The binder covered a mostly helical surface of Skp, a bacterial molecular chaperone. On this surface, a patch of leucine, methionine and valine side chains lay among polar and charged residues. The binder was a nanobody (VHH), and positions are numbered sequentially along each chain shown, without an antibody numbering scheme.

Target sequence: MLAAAAWLLLLGWTAPGWTAQSVHIGVVDVQQVLNQSQRGKTIKQKLDQEMALRQKDLDARQQEVVKLQAELEKQAPVLSEQAKREKFEVIQRKGRDVRRMAEDANRDLDKRVGEAEMEVTREIFSVIQEYGKDQGYTIILTLERRTVAYNAAAVDITAEIIKRYDSKQK

Starting binder sequence: DVQLVESGGGLVQPGGSLRLSCVASGFLFEYYIMGWVRQAPGKGLEWVSEILPLGGISYADSVKGRFAISRDNAKNTLYLQMNRLKPEDTAVYYCARGEVSRRGFDYAGQGTQVTVSS

At the start, the binder's Y31 and L54 lay against the target's nonpolar patch, with Y31 reaching L47, M51, L109 and V113. The binder's V100 and S101 met the more polar stretch around the target's D110. All structures and binding changes here came from a computational model of the interface, and none was measured. Each trial was made on the running best, initially the starting design, and compared with it.

## Trial 1: Y31L

The binder's Y31 rested against the target's L47, M51, L109 and V113, and hydrogen-bonded to the backbone of K44 and to both the backbone and side chain of D48. With Y31L, the predicted affinity of the binder for the target fell, and the mutation was dropped.

The variant could not be placed reliably, so its contacts were unknown. Leucine is hydrophobic but lacks tyrosine's ring, reach and hydroxyl, and probably could not serve both the nonpolar patch and its polar edge.

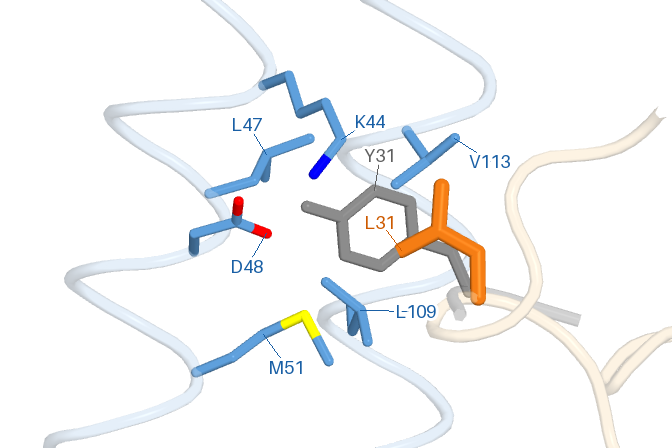
Y31L near target residues K44, L47, D48, M51, L109 and V113, with the old side chain in gray, the new one in orange and the target's residues in blue. Only one of the repeated predictions is pictured each time, with dashes for its possible hydrogen bonds; only those that persist from model to model count as bonds in the text.

## Trial 2: L28G and Y31L

This trial paired Y31L with removal of the binder's L28 side chain, which leaned on the target's K44. Set against the running best, the pair underperformed in predicted binding and was not kept.

Again no dependable pose emerged. Since Y31L had been unfavorable alone, losing the tyrosine could have been enough to explain the result, and the effect of L28G remained unresolved.

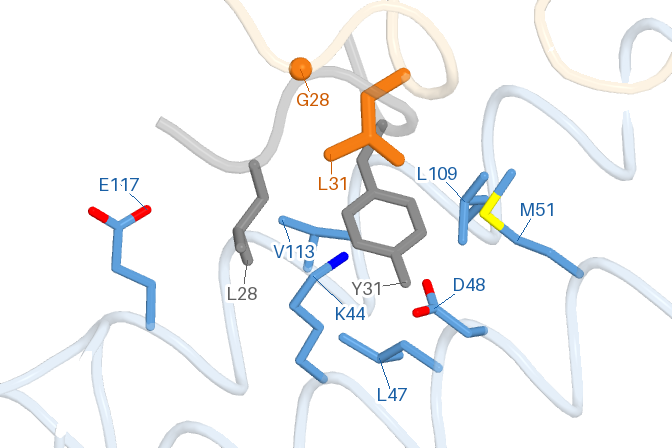
Y31L and L28G, with target residues including K44, D48, M51 and E117.

## Trial 3: L54E

The binder's L54 nestled among the target's M51, R54, Q55, A105 and L109, while its backbone hydrogen-bonded to N106. As far as predicted binding went, L54E was detrimental, and the leucine stayed.

The model gave no trustworthy placement for the variant. Although the target's R54 offered a positive charge nearby, much of the site was nonpolar. A carboxylate is costly to strip of water, and this site probably did not repay that cost.

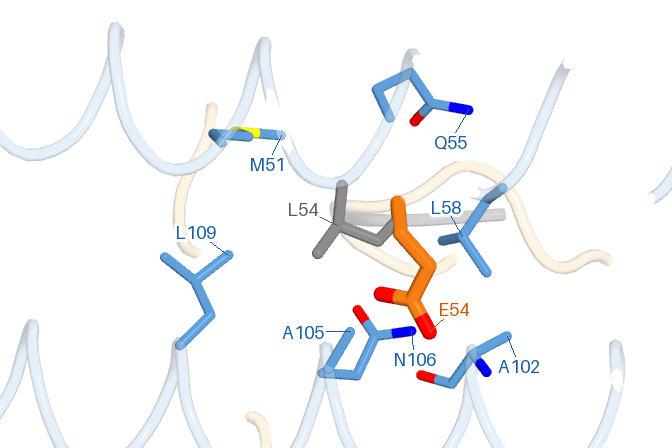
L54E laid onto the earlier design's pose, with target residues including M51, Q55, A105, N106 and L109.

## Trial 4: P53N and G55N

These mutations flanked the binder's L54: P53 touched the target's L109, and G55 only grazed the target's Q55. As I read the prediction, the pair was a loss for binding, so the starting design remained the running best.

The new pose was too uncertain to yield contacts. Proline restricts a backbone, whereas glycine allows turns that other residues resist, so either replacement might have disturbed the loop presenting L54.

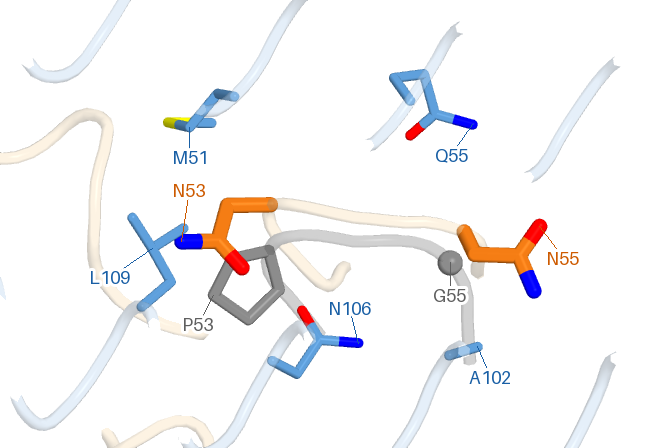
P53N and G55N, with target residues M51, Q55, A102, N106 and L109.

## Trial 5: G56L

The binder's G56 had no lasting contact with the target. For the G56L variant, modelled binding improved, and it became the running best.

The new leucine lay against the target's R99. Arginine carries its charge at the end of a hydrocarbon stem, which can make a good partner for a nonpolar side chain. The gain probably came from adding packing where glycine had offered none.

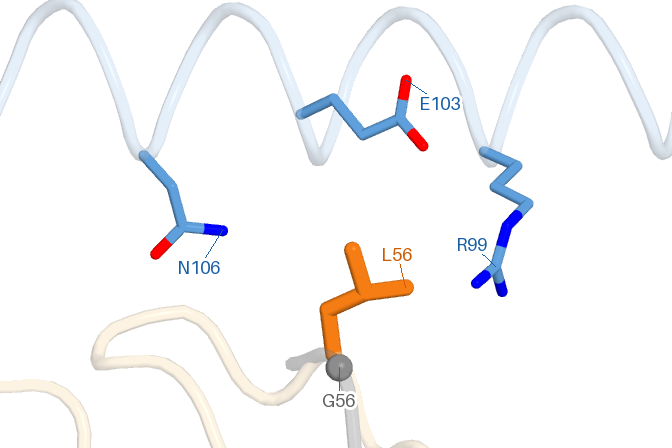
G56L, with target residues R99, E103 and N106.

## Trial 6: Y31I and L54H

Both binder residues touched the target's M51 and L109. Y31 also reached the target's L47, D48 and V113, and L54 its R54, Q55, L58, A105 and N106. With Y31I and L54H, predicted affinity fell sharply, and both were discarded.

No reliable pose was found. Isoleucine cannot form side-chain hydrogen bonds, and histidine is more polar than leucine, so both contacts with the patch may have suffered. Their shares of the loss could not be separated.

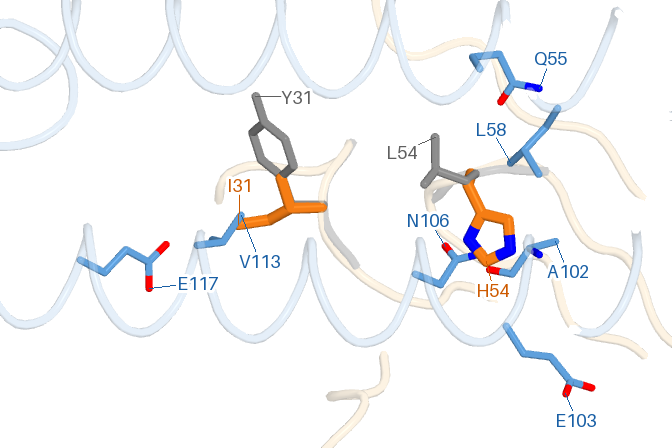
L54H and Y31I laid onto the earlier design's pose, with target residues including Q55, L58, N106 and V113.

## Trial 7: L56G and R103G

The binder's L56, which touched the target's R99, went back to glycine, and the binder's R103, which had no persistent partner, also became glycine. This set underperformed the running best in predicted binding, so L56 and R103 stayed.

Neither glycine held a contact. Elsewhere, the binder's V100 lost its packing against the target's D110, while the binder's L28 and Y32 gained packing against E117 and V113, respectively. Undoing the gain from G56L was the simplest explanation.

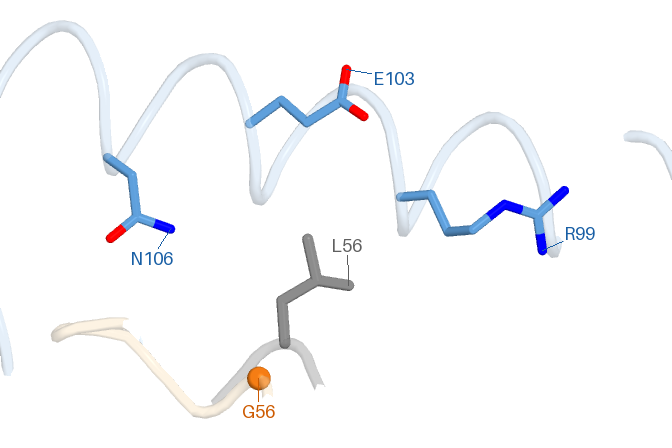
L56G, with target residues R99, E103 and N106.

## Trial 8: I33R and S58E

The binder's I33 made no regular contact with the target, and S58 only brushed the target's R99. In terms of predicted binding, I33R with S58E was beneficial, and both were carried forward.

E58 formed a salt bridge with the target's R99, while R33 found no steady partner. Glutamate's greater length and negative charge made that bridge a plausible source of the gain, although neither mutation was tested alone.

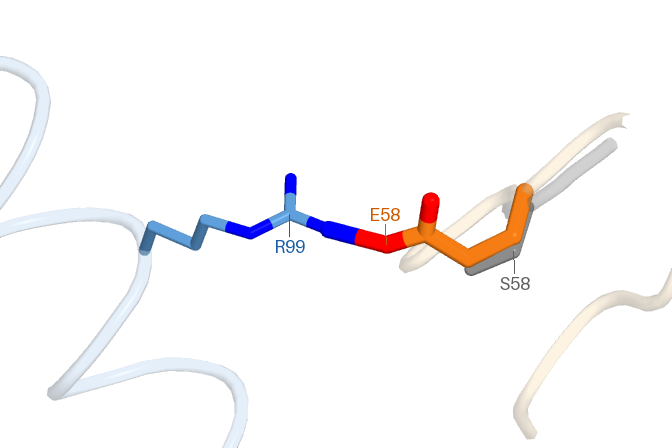
S58E, with the target's R99.

## Trial 9: E99R and V100N

The binder's E99 had sat near the like-charged target residue D110 at the start, but now had no stable contact. Its neighbor V100 rested on the target's N106 and D110. The way I saw it, E99R with V100N was a predicted gain for binding, and the variant became the running best.

The binder's new R99 packed against the target's D110, and N100 kept valine's contacts while adding a backbone hydrogen bond to D110. Other contacts shifted too: the binder's D1 and Y32 gained hydrogen bonds to the target's R145 backbone and E117, respectively, while L54 lost touch with the target's L109. A positive charge probably suited the acidic D110 better than a negative one, but the credit belonged to the pair.

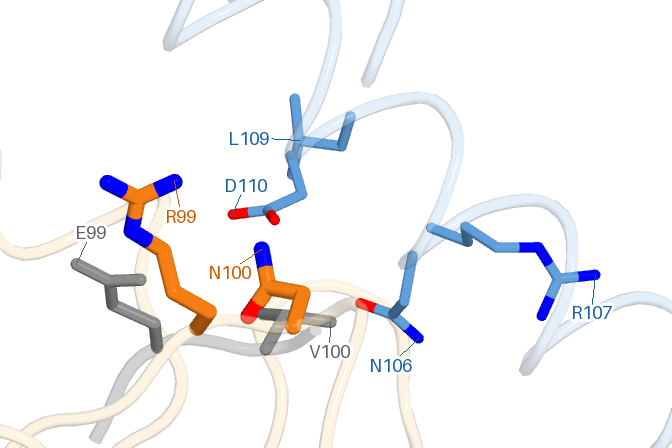
V100N and E99R, with target residues N106, R107, L109 and D110.

## Trial 10: L28Q and L54T

The binder's L28 now touched the target's L34, and L54 lay among the target's M51, R54, Q55, A105 and N106. For the L28Q and L54T variant, computed binding deteriorated greatly, and neither mutation was kept.

Q28 lay against the target's K44. T54 hydrogen-bonded with the target's Q55 and N106 and packed against L58, A102 and N106, but no longer reached M51, R54 or A105. The salt bridge from the binder's D1 to the target's R145 also disappeared. The added hydrogen bonds apparently did not make up for these losses, though either mutation could have been responsible.

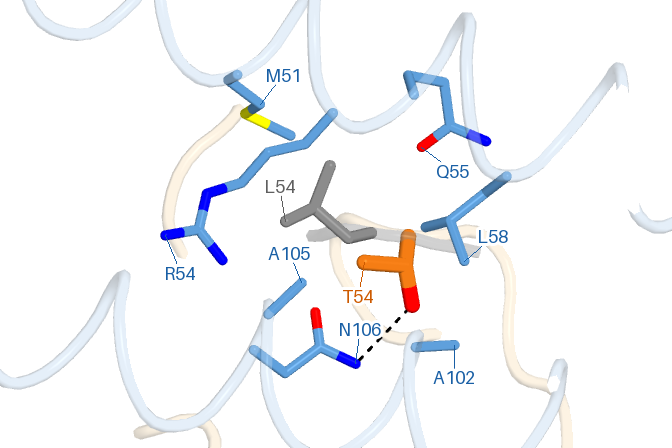
L54T, with target residues including M51, Q55, L58, A102 and N106.

## Trial 11: Y32R and N100V

The binder's Y32 hydrogen-bonded to the target's E117, while N100 touched the target's N106 and D110, with a backbone hydrogen bond to the latter. With Y32R and N100V, expected affinity dropped steeply, and the running best stood.

R32 formed a salt bridge with E117 and touched the target's V113. However, V100 lay against the target's G114 instead of N106 and D110, and the binder's D1 and Y31 lost their bonds to R145 and packing against L109, respectively. Valine had reached N106 and D110 in earlier designs, so the arginine, or the combination, may have pulled the interface out of register.

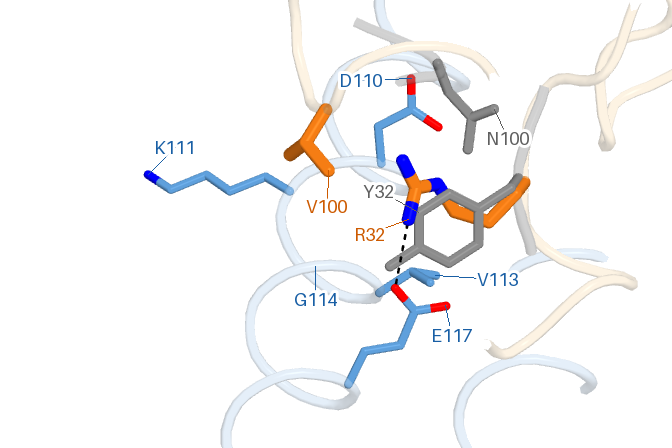
N100V and Y32R, with the old binder laid onto the new pose beside target residues D110, K111, V113, G114 and E117.

## Trial 12: E30K and L54G

The binder's E30 formed a salt bridge with the target's K44 but also sat near the negative D48. The binder's L54 still occupied its site between the target's M51 and N106. Together, E30K and L54G roughly matched the running best in predicted binding and were not adopted.

K30 formed a salt bridge with D48, G54 had no consistent contact, and the pose shifted. The binder's V5 and S25 gained contacts with the target's R145 and Q31, respectively, while D1 lost its bonds to R145. Better charge pairing and the new placement may have offset the missing leucine, so the tie did not show that L54 was dispensable in the earlier pose.

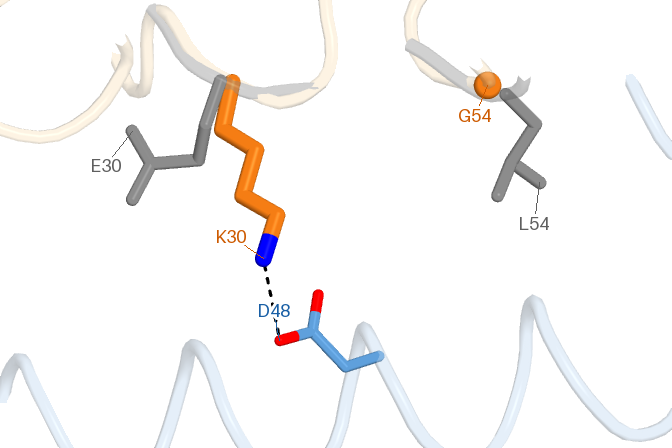
L54G and E30K, with the old binder laid onto the new pose beside the target's D48.

## Trial 13: N100L and F105S

The binder's N100 lay against the target's N106 and D110, whereas F105 had no sustained contact with the target. As far as modelled binding went, N100L with F105S was detrimental, and the pair was set aside.

L100 retained asparagine's contacts and S105 made none, so the local contacts did not explain the result. Elsewhere, alongside a few gains, the binder's R99 lost the target's D110, and D1 lost its bonds to the target's R145. Either mutation might have acted indirectly by altering the loop.

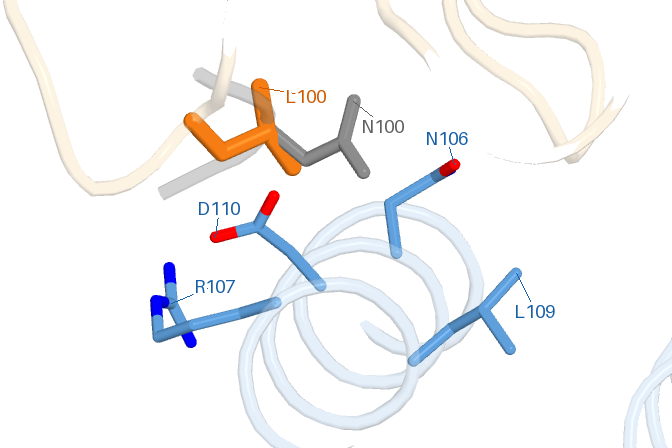
N100L, with target residues N106, R107, L109 and D110.

## Trial 14: R103G

The binder's R103 had no steady partner on the target. To my eye, R103G was a non-event for predicted binding, and the running best was unchanged.

Glycine made no lasting contact either, as would fit a position outside the interface. Although the background had changed since trial 7, this result pointed to L56G as the likely cause of that earlier loss.

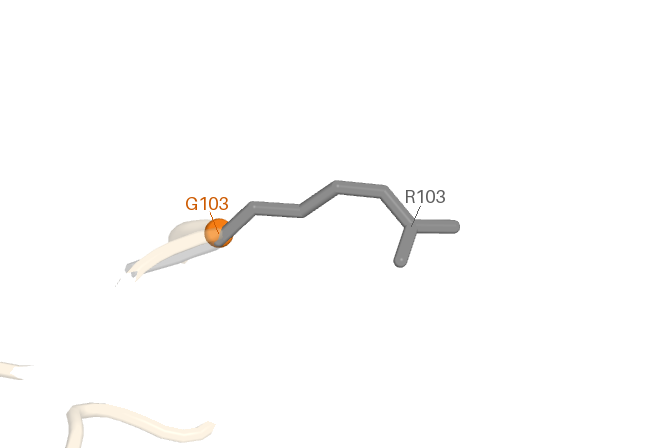
R103G, with no target residue close enough to be drawn.

## Trial 15: S101H

The binder's S101 touched and hydrogen-bonded to the target's D110. For the S101H variant, predicted binding persisted about unchanged, and serine was retained.

Histidine preserved both interactions and added packing against the target's R107. The position apparently accepted either hydrogen-bonding side chain, and the extra contact brought no clear benefit.

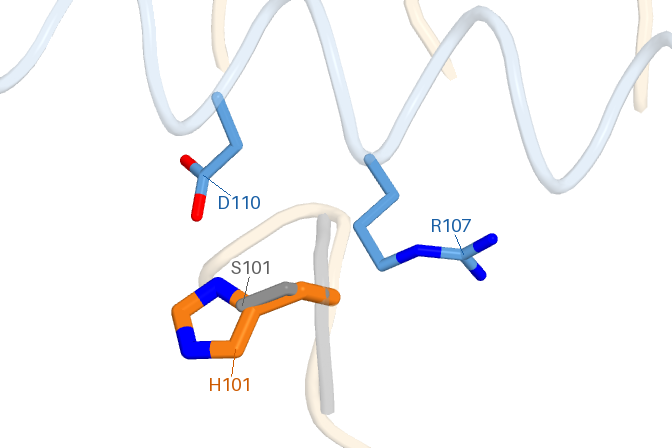
S101H, with target residues R107 and D110.

## The final design and the target's preferences

The overall best was the design from trial 9, carrying I33R, G56L, S58E, E99R and V100N. Its predicted binding was far better than that of the starting design, and its interface was modelled with moderate confidence.

Final binder sequence: DVQLVESGGGLVQPGGSLRLSCVASGFLFEYYRMGWVRQAPGKGLEWVSEILPLGLIEYADSVKGRFAISRDNAKNTLYLQMNRLKPEDTAVYYCARGRNSRRGFDYAGQGTQVTVSS

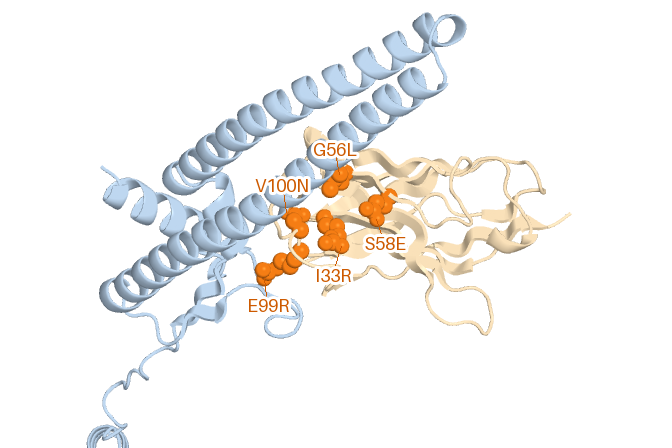
The whole final complex, with the target in pale blue, the binder in pale orange and the side chains that differ from the start as orange spheres.

The predictions favored a nonpolar center carried by two binder residues: tyrosine at 31, covering the target's L47, M51, L109 and V113 while bonding to D48, and leucine at 54, between the target's M51 and N106. Leucine at binder position 56 extended the packing, first against the target's R99 and finally against A102 and E103.

Around that center, they favored complementary charge and hydrogen bonding, though the evidence came largely from paired mutations. An acidic residue at binder position 58 faced the target's R99. Arginine at binder position 99, asparagine at 100 and either serine or histidine at 101 gathered around the target's D110. The binder's D1, E30 and Y32 supplied polar links to the target's R145, K44 and E117, respectively.

In this pose, the predictions argued against aliphatic replacements for the binder's Y31, charged or polar replacements for L54, and exchanging the flanking proline and glycine together for asparagines. They also disfavored variants that gained a salt bridge or hydrogen bond while giving up established packing, which at best broke even.